Tuning a minibinder against anti-sigma F factor

A glutamate sits on a helix of anti-sigma F factor from Clostridium kluyveri, placing a negative charge near a methionine, a phenylalanine and a stretch of beta strand. That surface was the target site for a 64-residue minibinder.

Target sequence: MYDNSMKIEFISKSQNESFARVSVAAFVSQLDPTLDELTDVKTAVSEAVTNSIIHGYENKEGIVKIEASIKGRELILIVEDNGIGIENIDMAMQPLYTSKPELERSGMGFTVMETFMDSLQVESEKNKGTRLIMKKVFNSLS

Starting binder sequence: GKQIAYNVEIKEPSEEALKTPEFQKKVEETIERLKKELAHKGILKNIKLYPAGNKLTIILFYQQ

The two are predicted to dock like this:
């Protein structure tokens, strides 16, 4: 049982990235996050949504779904698409392409999500879409 | 079938800390704990370890 949750969905247009980012930020504000914590989540949302729009749907229009849930001080953030999926997530998630900065700047953003969230789970199947599950524990206010 | 990757990160005070026997034991214990927690997710296909600076990323790859 979550203490709170919200769900949004929108079509895969690039202007909806900012909508998603602002919506999730507003939701997590109930945890009184630090500026750094809030920025981390906003950056992870941006990378995840861009992944669905650019890589999941490419030149087609589809639906991006976001669920954000809170239990205690933990955010669970799920970003899901029904796009083309990832044929080989082992290859897609290898950080070796970070040794070529120009190529990595246009990648799928998994390194960014891993850096700013406490954990990342990727579920995908070719032609069935991709589901990203990210978690972050927000620091105690004491 | 469905592919699943589980990523965890272990951060230490320094890059040198990653090279200690104590850290190696910590990594082995983390992997064993994750295997037990994730046993229901499918067939474990691969485990990859990526050191970077003072951090180690562990990725467990499952196939359902």
């Amino acid at each position: 049982m979550y203490d709170n949750s919200m769900k949004i969905e929108f079509i895969s247009k690039s202007q909806n990235e900012s909508f998603a980012r602002v919506s999730v930020a507003a939701f997590v504000s109930q945890l009184d996050p630090t500026l750094d914590e809030l920025t981390d989540v906003k950056t992870a949302v941006s990378e995840a949504v861009t992944n669905s729009i650019i890589h999941g749907y490419e030149n087609k229009e589809g639906i991006v779904k976001i669920e954000a849930s809170i239990k205690g001080r933990e955010l669970i953030l799920i970003v899901e698409d029904n796009g083309i999926g990832i044929e080989n997530i082992d290859m897609a998630m290898q950080p070796l392409y970070t040794s070529k900065p120009e190529l990595e700047r246009s990648g799928m953003g998994f390194t960014v999500m891993e850096t700013f969230m406490d954990s990342l789970q990727v579920e995908s199947e070719k032609n069935k879409g991709t589901r990203l599950i990210m978690k972050k524990v927000f620091n105690s206010l004491s | 079938g469905k592919q699943i990757a589980y990523n965890v990160e272990i951060k230490e005070p320094s890059e040198e800390a990653l090279k200690t026997p104590e850290f190696q034991k910590k990594v082995e214990e983390t992997i064993e704990r994750l295997k037990k927690e994730l046993a229901h997710k499918g067939i474990l296909k691969n485990i990859k370890l990526y050191p970077a600076g003072n951090k180690l990323t562990i990725i467990l790859f499952y196939q359902q």

The structures and binding effects described here all came from computation, and none was measured. Each variant was made from the best design so far and compared with it.

1. With F61L, predicted binding suffered. The mutation replaced an aromatic ring on the binder's third strand with a smaller, branched side chain. Neither design could be placed reliably on the target, so no contact explained the loss, and Phe61 stayed.

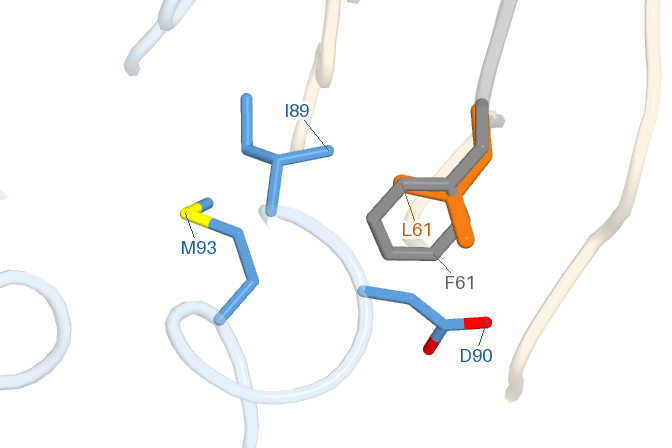
F61L is shown with the old side chain in gray, the new one in orange, and target residues Ile89, Asp90 and Met93 in blue. Dashes in these pictures mark polar contacts in a single prediction; a bond that most other predictions lack is treated as absent in the text.

2. For the F61Y variant, the result was a loss in computed binding. Tyrosine kept the ring and added a hydroxyl, but the binder's placement remained uncertain. Since leucine also lost, this position may prefer a large, fully nonpolar side chain.

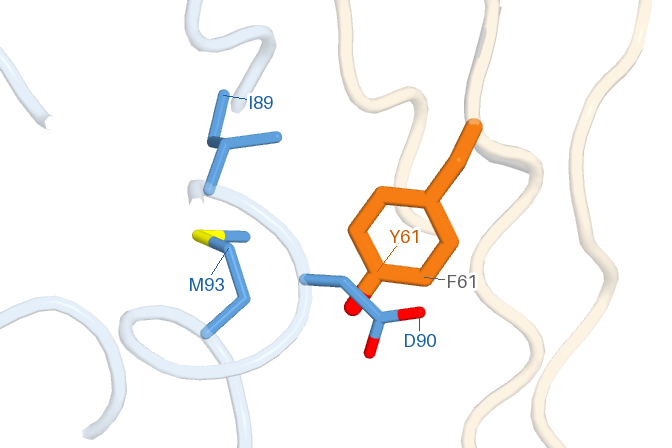
F61Y is shown with target residues Ile89, Asp90 and Met93.

3. The Y6N variant showed essentially unchanged predicted binding. A small amide replaced an aromatic ring on the binder's first strand, with no dependable model of the complex to interpret. Tyr6 was retained.

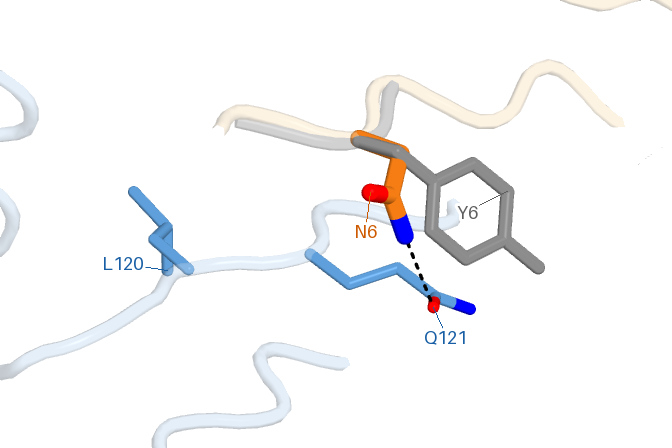
Y6N is shown with target residues Leu120 and Gln121.

4. As for K48G, modelled binding was about the same. The binder's second strand gave up a long, positively charged side chain, but its contacts could not be assigned before or after. The starting design remained the best so far.

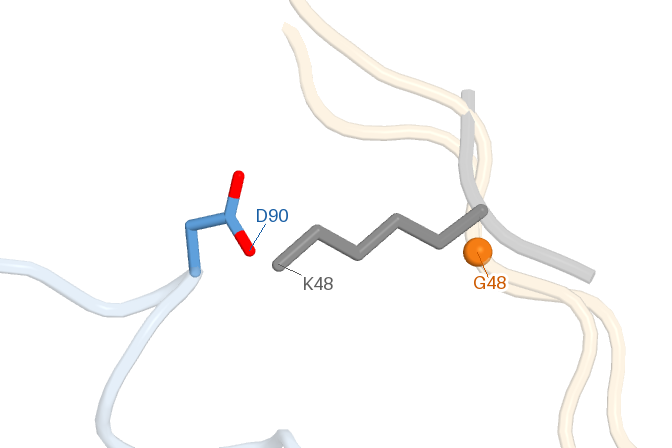
K48G is shown with target residue Asp90.

5. When K2H/N7H was examined, the prediction was a loss of binding. The histidines went into a loop near the binder's amino terminus and into its first strand. With the placement still unsettled and both mutations made together, neither could be blamed alone. Both were dropped.

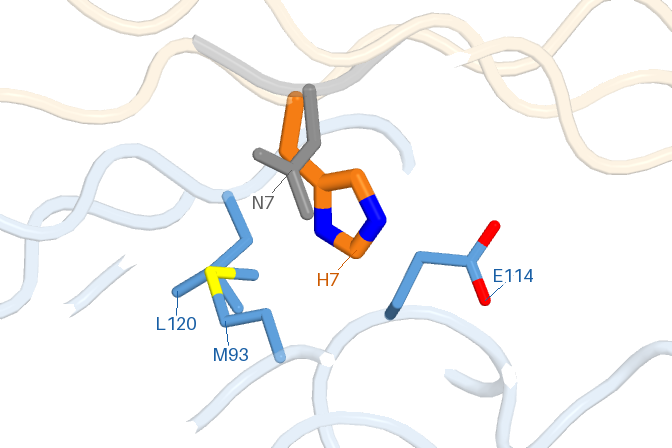
N7H is shown with target residues Met93, Glu114 and Leu120.

6. The K41L/Y50L variant showed better predicted binding, and the binder now took up a definite position. Leu41, on its second helix, rested against target Gln121, while Leu50, on its second strand, made no consistent contact. Leucine may suit the carbon stretch of that glutamine, but losing the bulky tyrosine could also have mattered. Both mutations were carried forward.

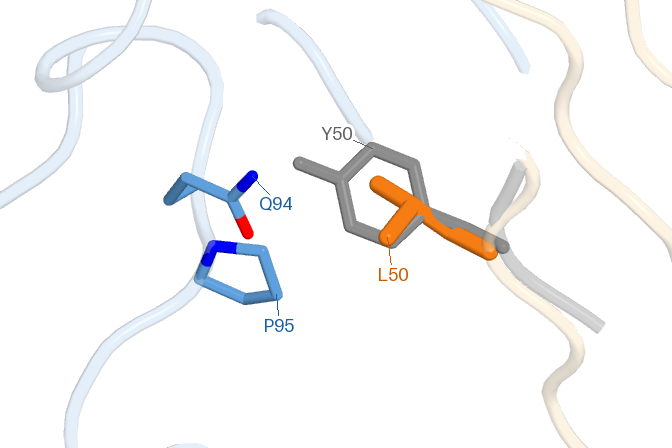
Y50L is shown with target residues Gln94 and Pro95.

7. With T57R, computed binding improved. Threonine on the binder's third strand had only grazed target Glu114. Arginine lay against that glutamate, formed a salt bridge with it and hydrogen-bonded to target Thr111. Its reach and positive charge plausibly helped in this version of the binder, and it was kept.

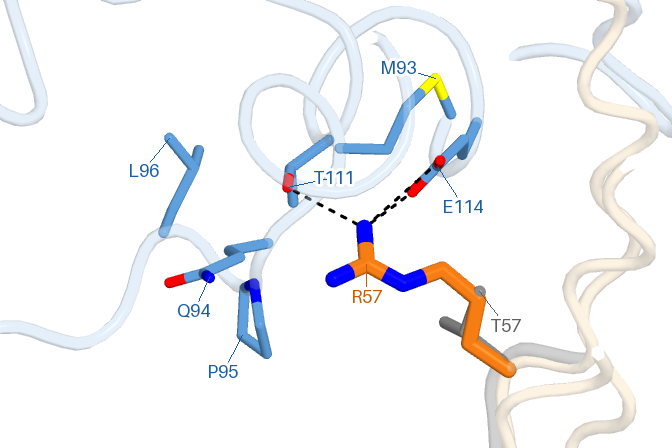
T57R is shown with target residues Met93, Gln94, Pro95, Leu96, Thr111 and Glu114.

8. For N7F, predicted binding came out level with the best design so far. Binder Asn7 had touched target Glu114 and Leu120 and hydrogen-bonded to the glutamate. Phenylalanine lost that bond, kept the backbone pairing with Leu120, and also reached target Met93, Phe110 and Val122. The added nonpolar contact may have been offset by the lost bond and by binder Ala5, Val8 and Leu50 slipping off their partners. Asn7 stayed.

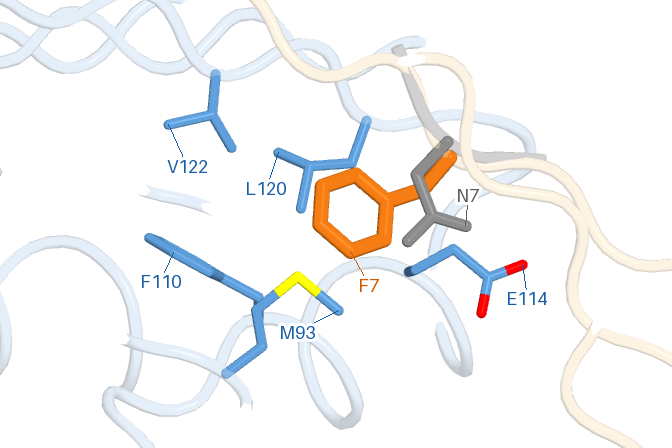
N7F is shown with target residues Met93, Phe110, Glu114, Leu120 and Val122.

9. The L50M variant showed poorer modelled binding. In the best design so far, binder Leu50 had come to rest on target Pro95. The longer methionine touched both Pro95 and Gln94, while binder Tyr6 lost contact with target Ser119. That shift, or the cost of ordering a more flexible side chain, may have outweighed the extra reach.

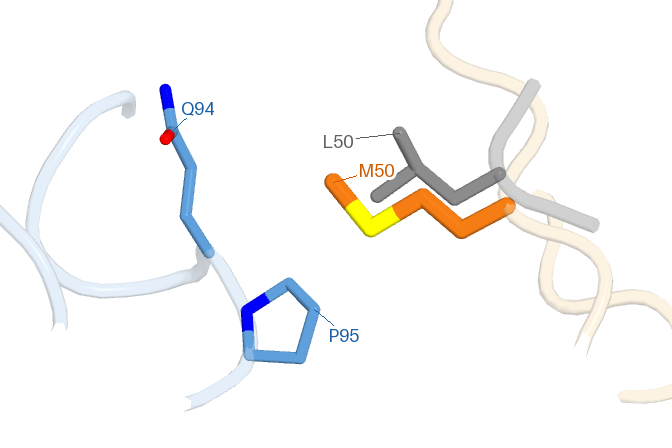
L50M is shown with target residues Gln94 and Pro95.

10. In the case of L50I, predicted binding suffered. Isoleucine, which branches closer to the backbone, did not hold the contact with target Pro95, and binder Tyr6 and Val8 both came away from target Ser119. Together with the methionine result, this suggested that shape mattered here as well as hydrophobicity. Leu50 was retained.

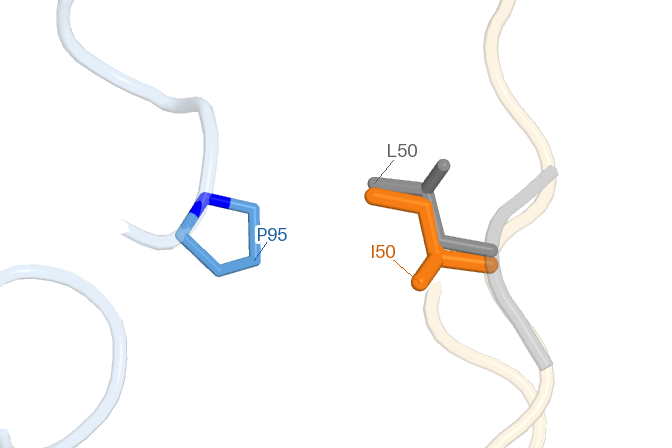
L50I is shown with target residue Pro95.

11. For G1M/N46D, the result was a loss in computed binding. Binder Gly1 had only brushed target Glu125, whereas Met1 made a backbone hydrogen bond to it. On the binder's second strand, Asn46 had hydrogen-bonded to target Asp90, and aspartate instead set one negative charge beside another. Repulsion was a plausible cause, although the two mutations were not separated. Neither was kept.

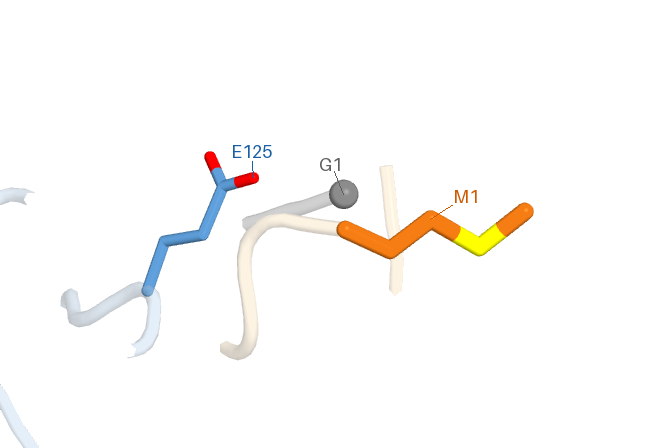
G1M is shown with target residue Glu125.

12. The V8N variant showed poorer predicted binding. Valine on the binder's first strand had leaned on target Ser119, while asparagine left that serine and only skimmed target Glu114. Binder Tyr6 lost Ser119 too. Valine favors strand geometry more than asparagine does, so it may have steadied this segment, and it stayed.

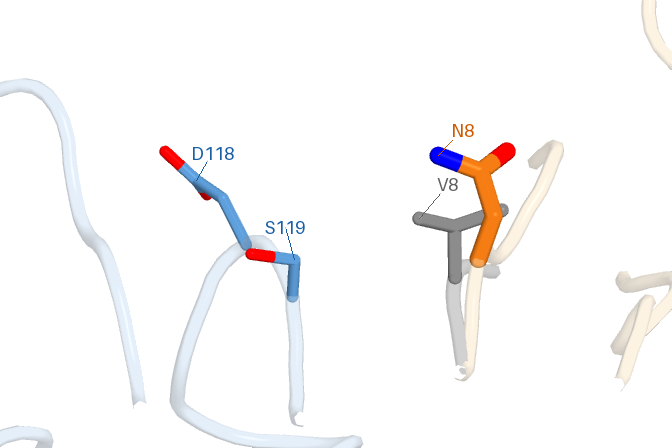
V8N is shown with target residues Asp118 and Ser119.

13. With G1N, modelled binding suffered. Like methionine, asparagine turned a glancing contact with target Glu125 into a backbone hydrogen bond, and again binder Val8 lost target Ser119. Tethering the tip of the chain might have disturbed the strand beyond it, but the contacts gave no firm explanation. Gly1 remained.

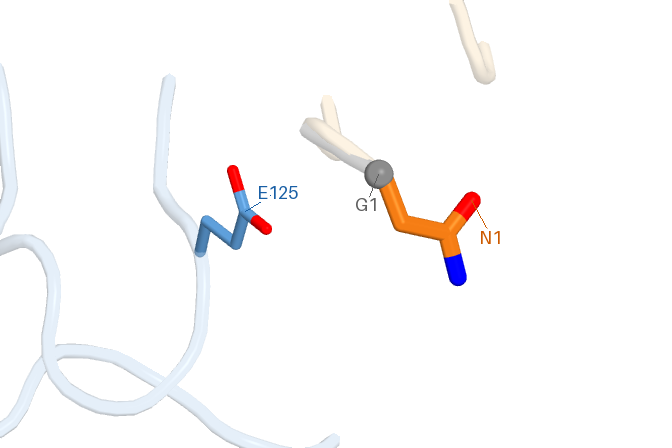
G1N is shown with target residue Glu125.

14. When N7L was examined, the prediction was a gain in binding over the best design so far. Leucine gave up asparagine's hydrogen bond to target Glu114 but nestled among target Met93, Leu96, Glu114 and Leu120, with the backbone pairing intact. Binder Lys48 and Leu50 also reached target Tyr97, though some other contacts lapsed. Since phenylalanine had only broken even, this largely nonpolar patch seemed to suit a medium-sized hydrophobic residue. Leu7 was carried forward.

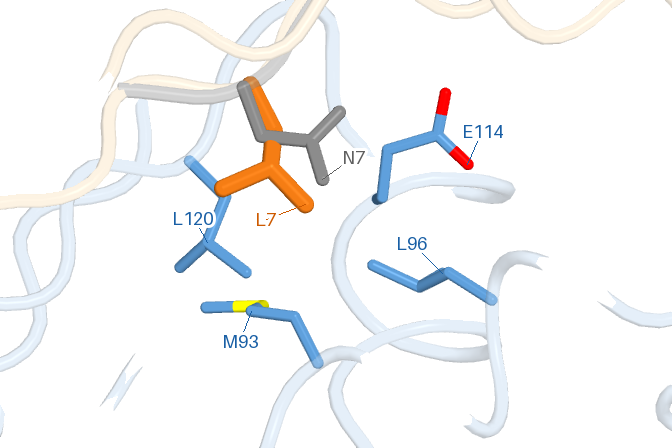
N7L is shown with target residues Met93, Leu96, Glu114 and Leu120.

15. The R57T variant showed roughly unchanged predicted binding. Returning to threonine removed the salt bridge with target Glu114 and a hydrogen bond to the backbone of target Leu96. Meanwhile, binder Glu9 gained hydrogen bonds to target Glu114 and Thr115, which may have compensated. Arginine's earlier advantage therefore appeared to depend on its surroundings, though it stayed in the design.

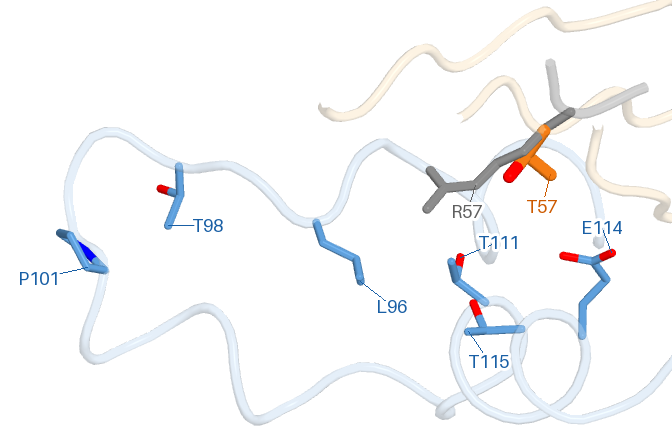
R57T is shown with target residues Leu96, Thr98, Pro101, Thr111, Glu114 and Thr115.

16. As for K2H/R57H, computed binding was about the same. Binder Lys2 had lain against target Glu123, whereas His2 only brushed Ser124 and Glu125. His57 stayed against target Glu114, with a hydrogen bond replacing the salt bridge. New contacts elsewhere, including binder Leu7 with target Phe110, may have balanced the losses. The pair was not adopted.

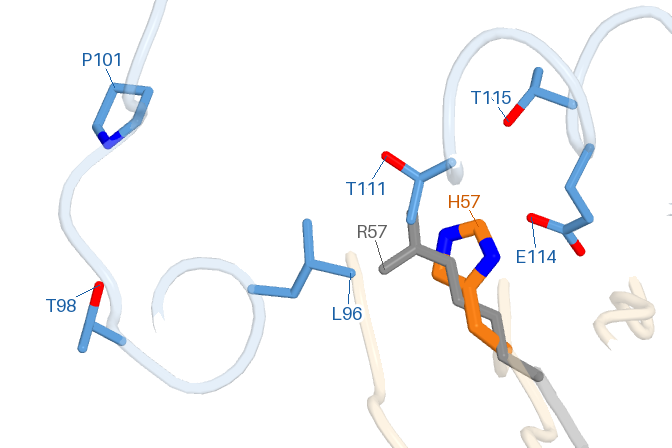
R57H is shown with target residues Leu96, Thr98, Pro101, Thr111, Glu114 and Thr115.

17. For E9G, the result was a gain in predicted binding. Glu9, on the binder's first strand, had pressed its negative charge close to target Glu114. Glycine removed that side chain and hydrogen-bonded to Glu114 through its backbone, while binder Lys55 gained a salt bridge to the same residue. Relief of charge repulsion was the likely reason, and the mutation was kept.

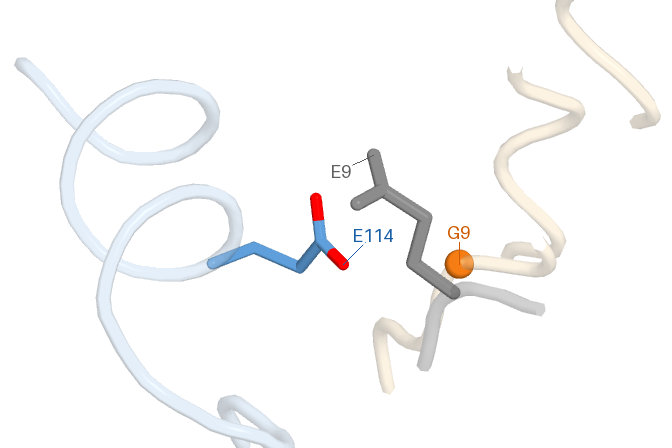
E9G is shown with target residue Glu114.

The best design overall combined N7L/E9G/K41L/Y50L/T57R. Its predicted binding was far better than that of the start, and its interface was modelled with confidence.

Final binder sequence: GKQIAYLVGIKEPSEEALKTPEFQKKVEETIERLKKELAHLGILKNIKLLPAGNKLRIILFYQQ

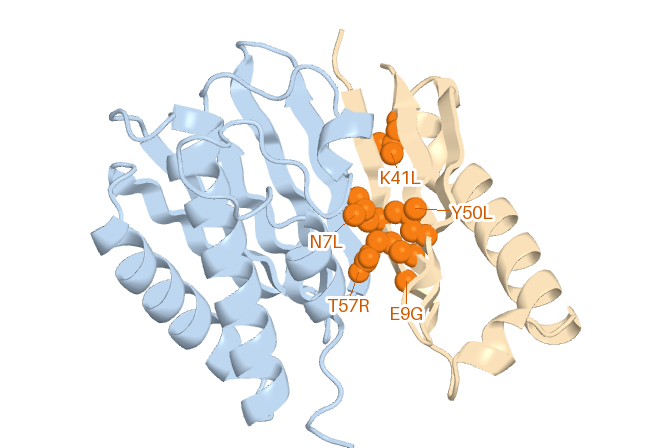
The final complex is shown with the target in pale blue, the binder in pale orange, and side chains that differ from the start as orange spheres.

The predictions favored a binder whose first strand paired with the target's strand, backbone to backbone, from binder Gln3, Ala5 and Leu7 to target Ser124, Val122 and Leu120. Nonpolar side chains supported that pairing. In the final model, binder Leu7 sat against target Met93 and Phe110, Val8 against Ser119, Leu41 against Gln121, and Phe61 against Ile89, Asp90 and Met93. Leucine was also preferred to methionine or isoleucine at binder position 50, despite making no steady contact in that model.

Around the target's acidic residues, the predictions favored neutral or positive partners. Target Glu114 was met by binder Gly9, Lys55 and Arg57, although position 57 tolerated threonine or histidine in some settings. Target Asp90 was met by binder Asn46 and Lys48. The choices to avoid, by these predictions, were an acidic side chain beside Glu114 and probably Asp90, leucine or tyrosine at binder position 61, and asparagine at binder positions 1 or 8.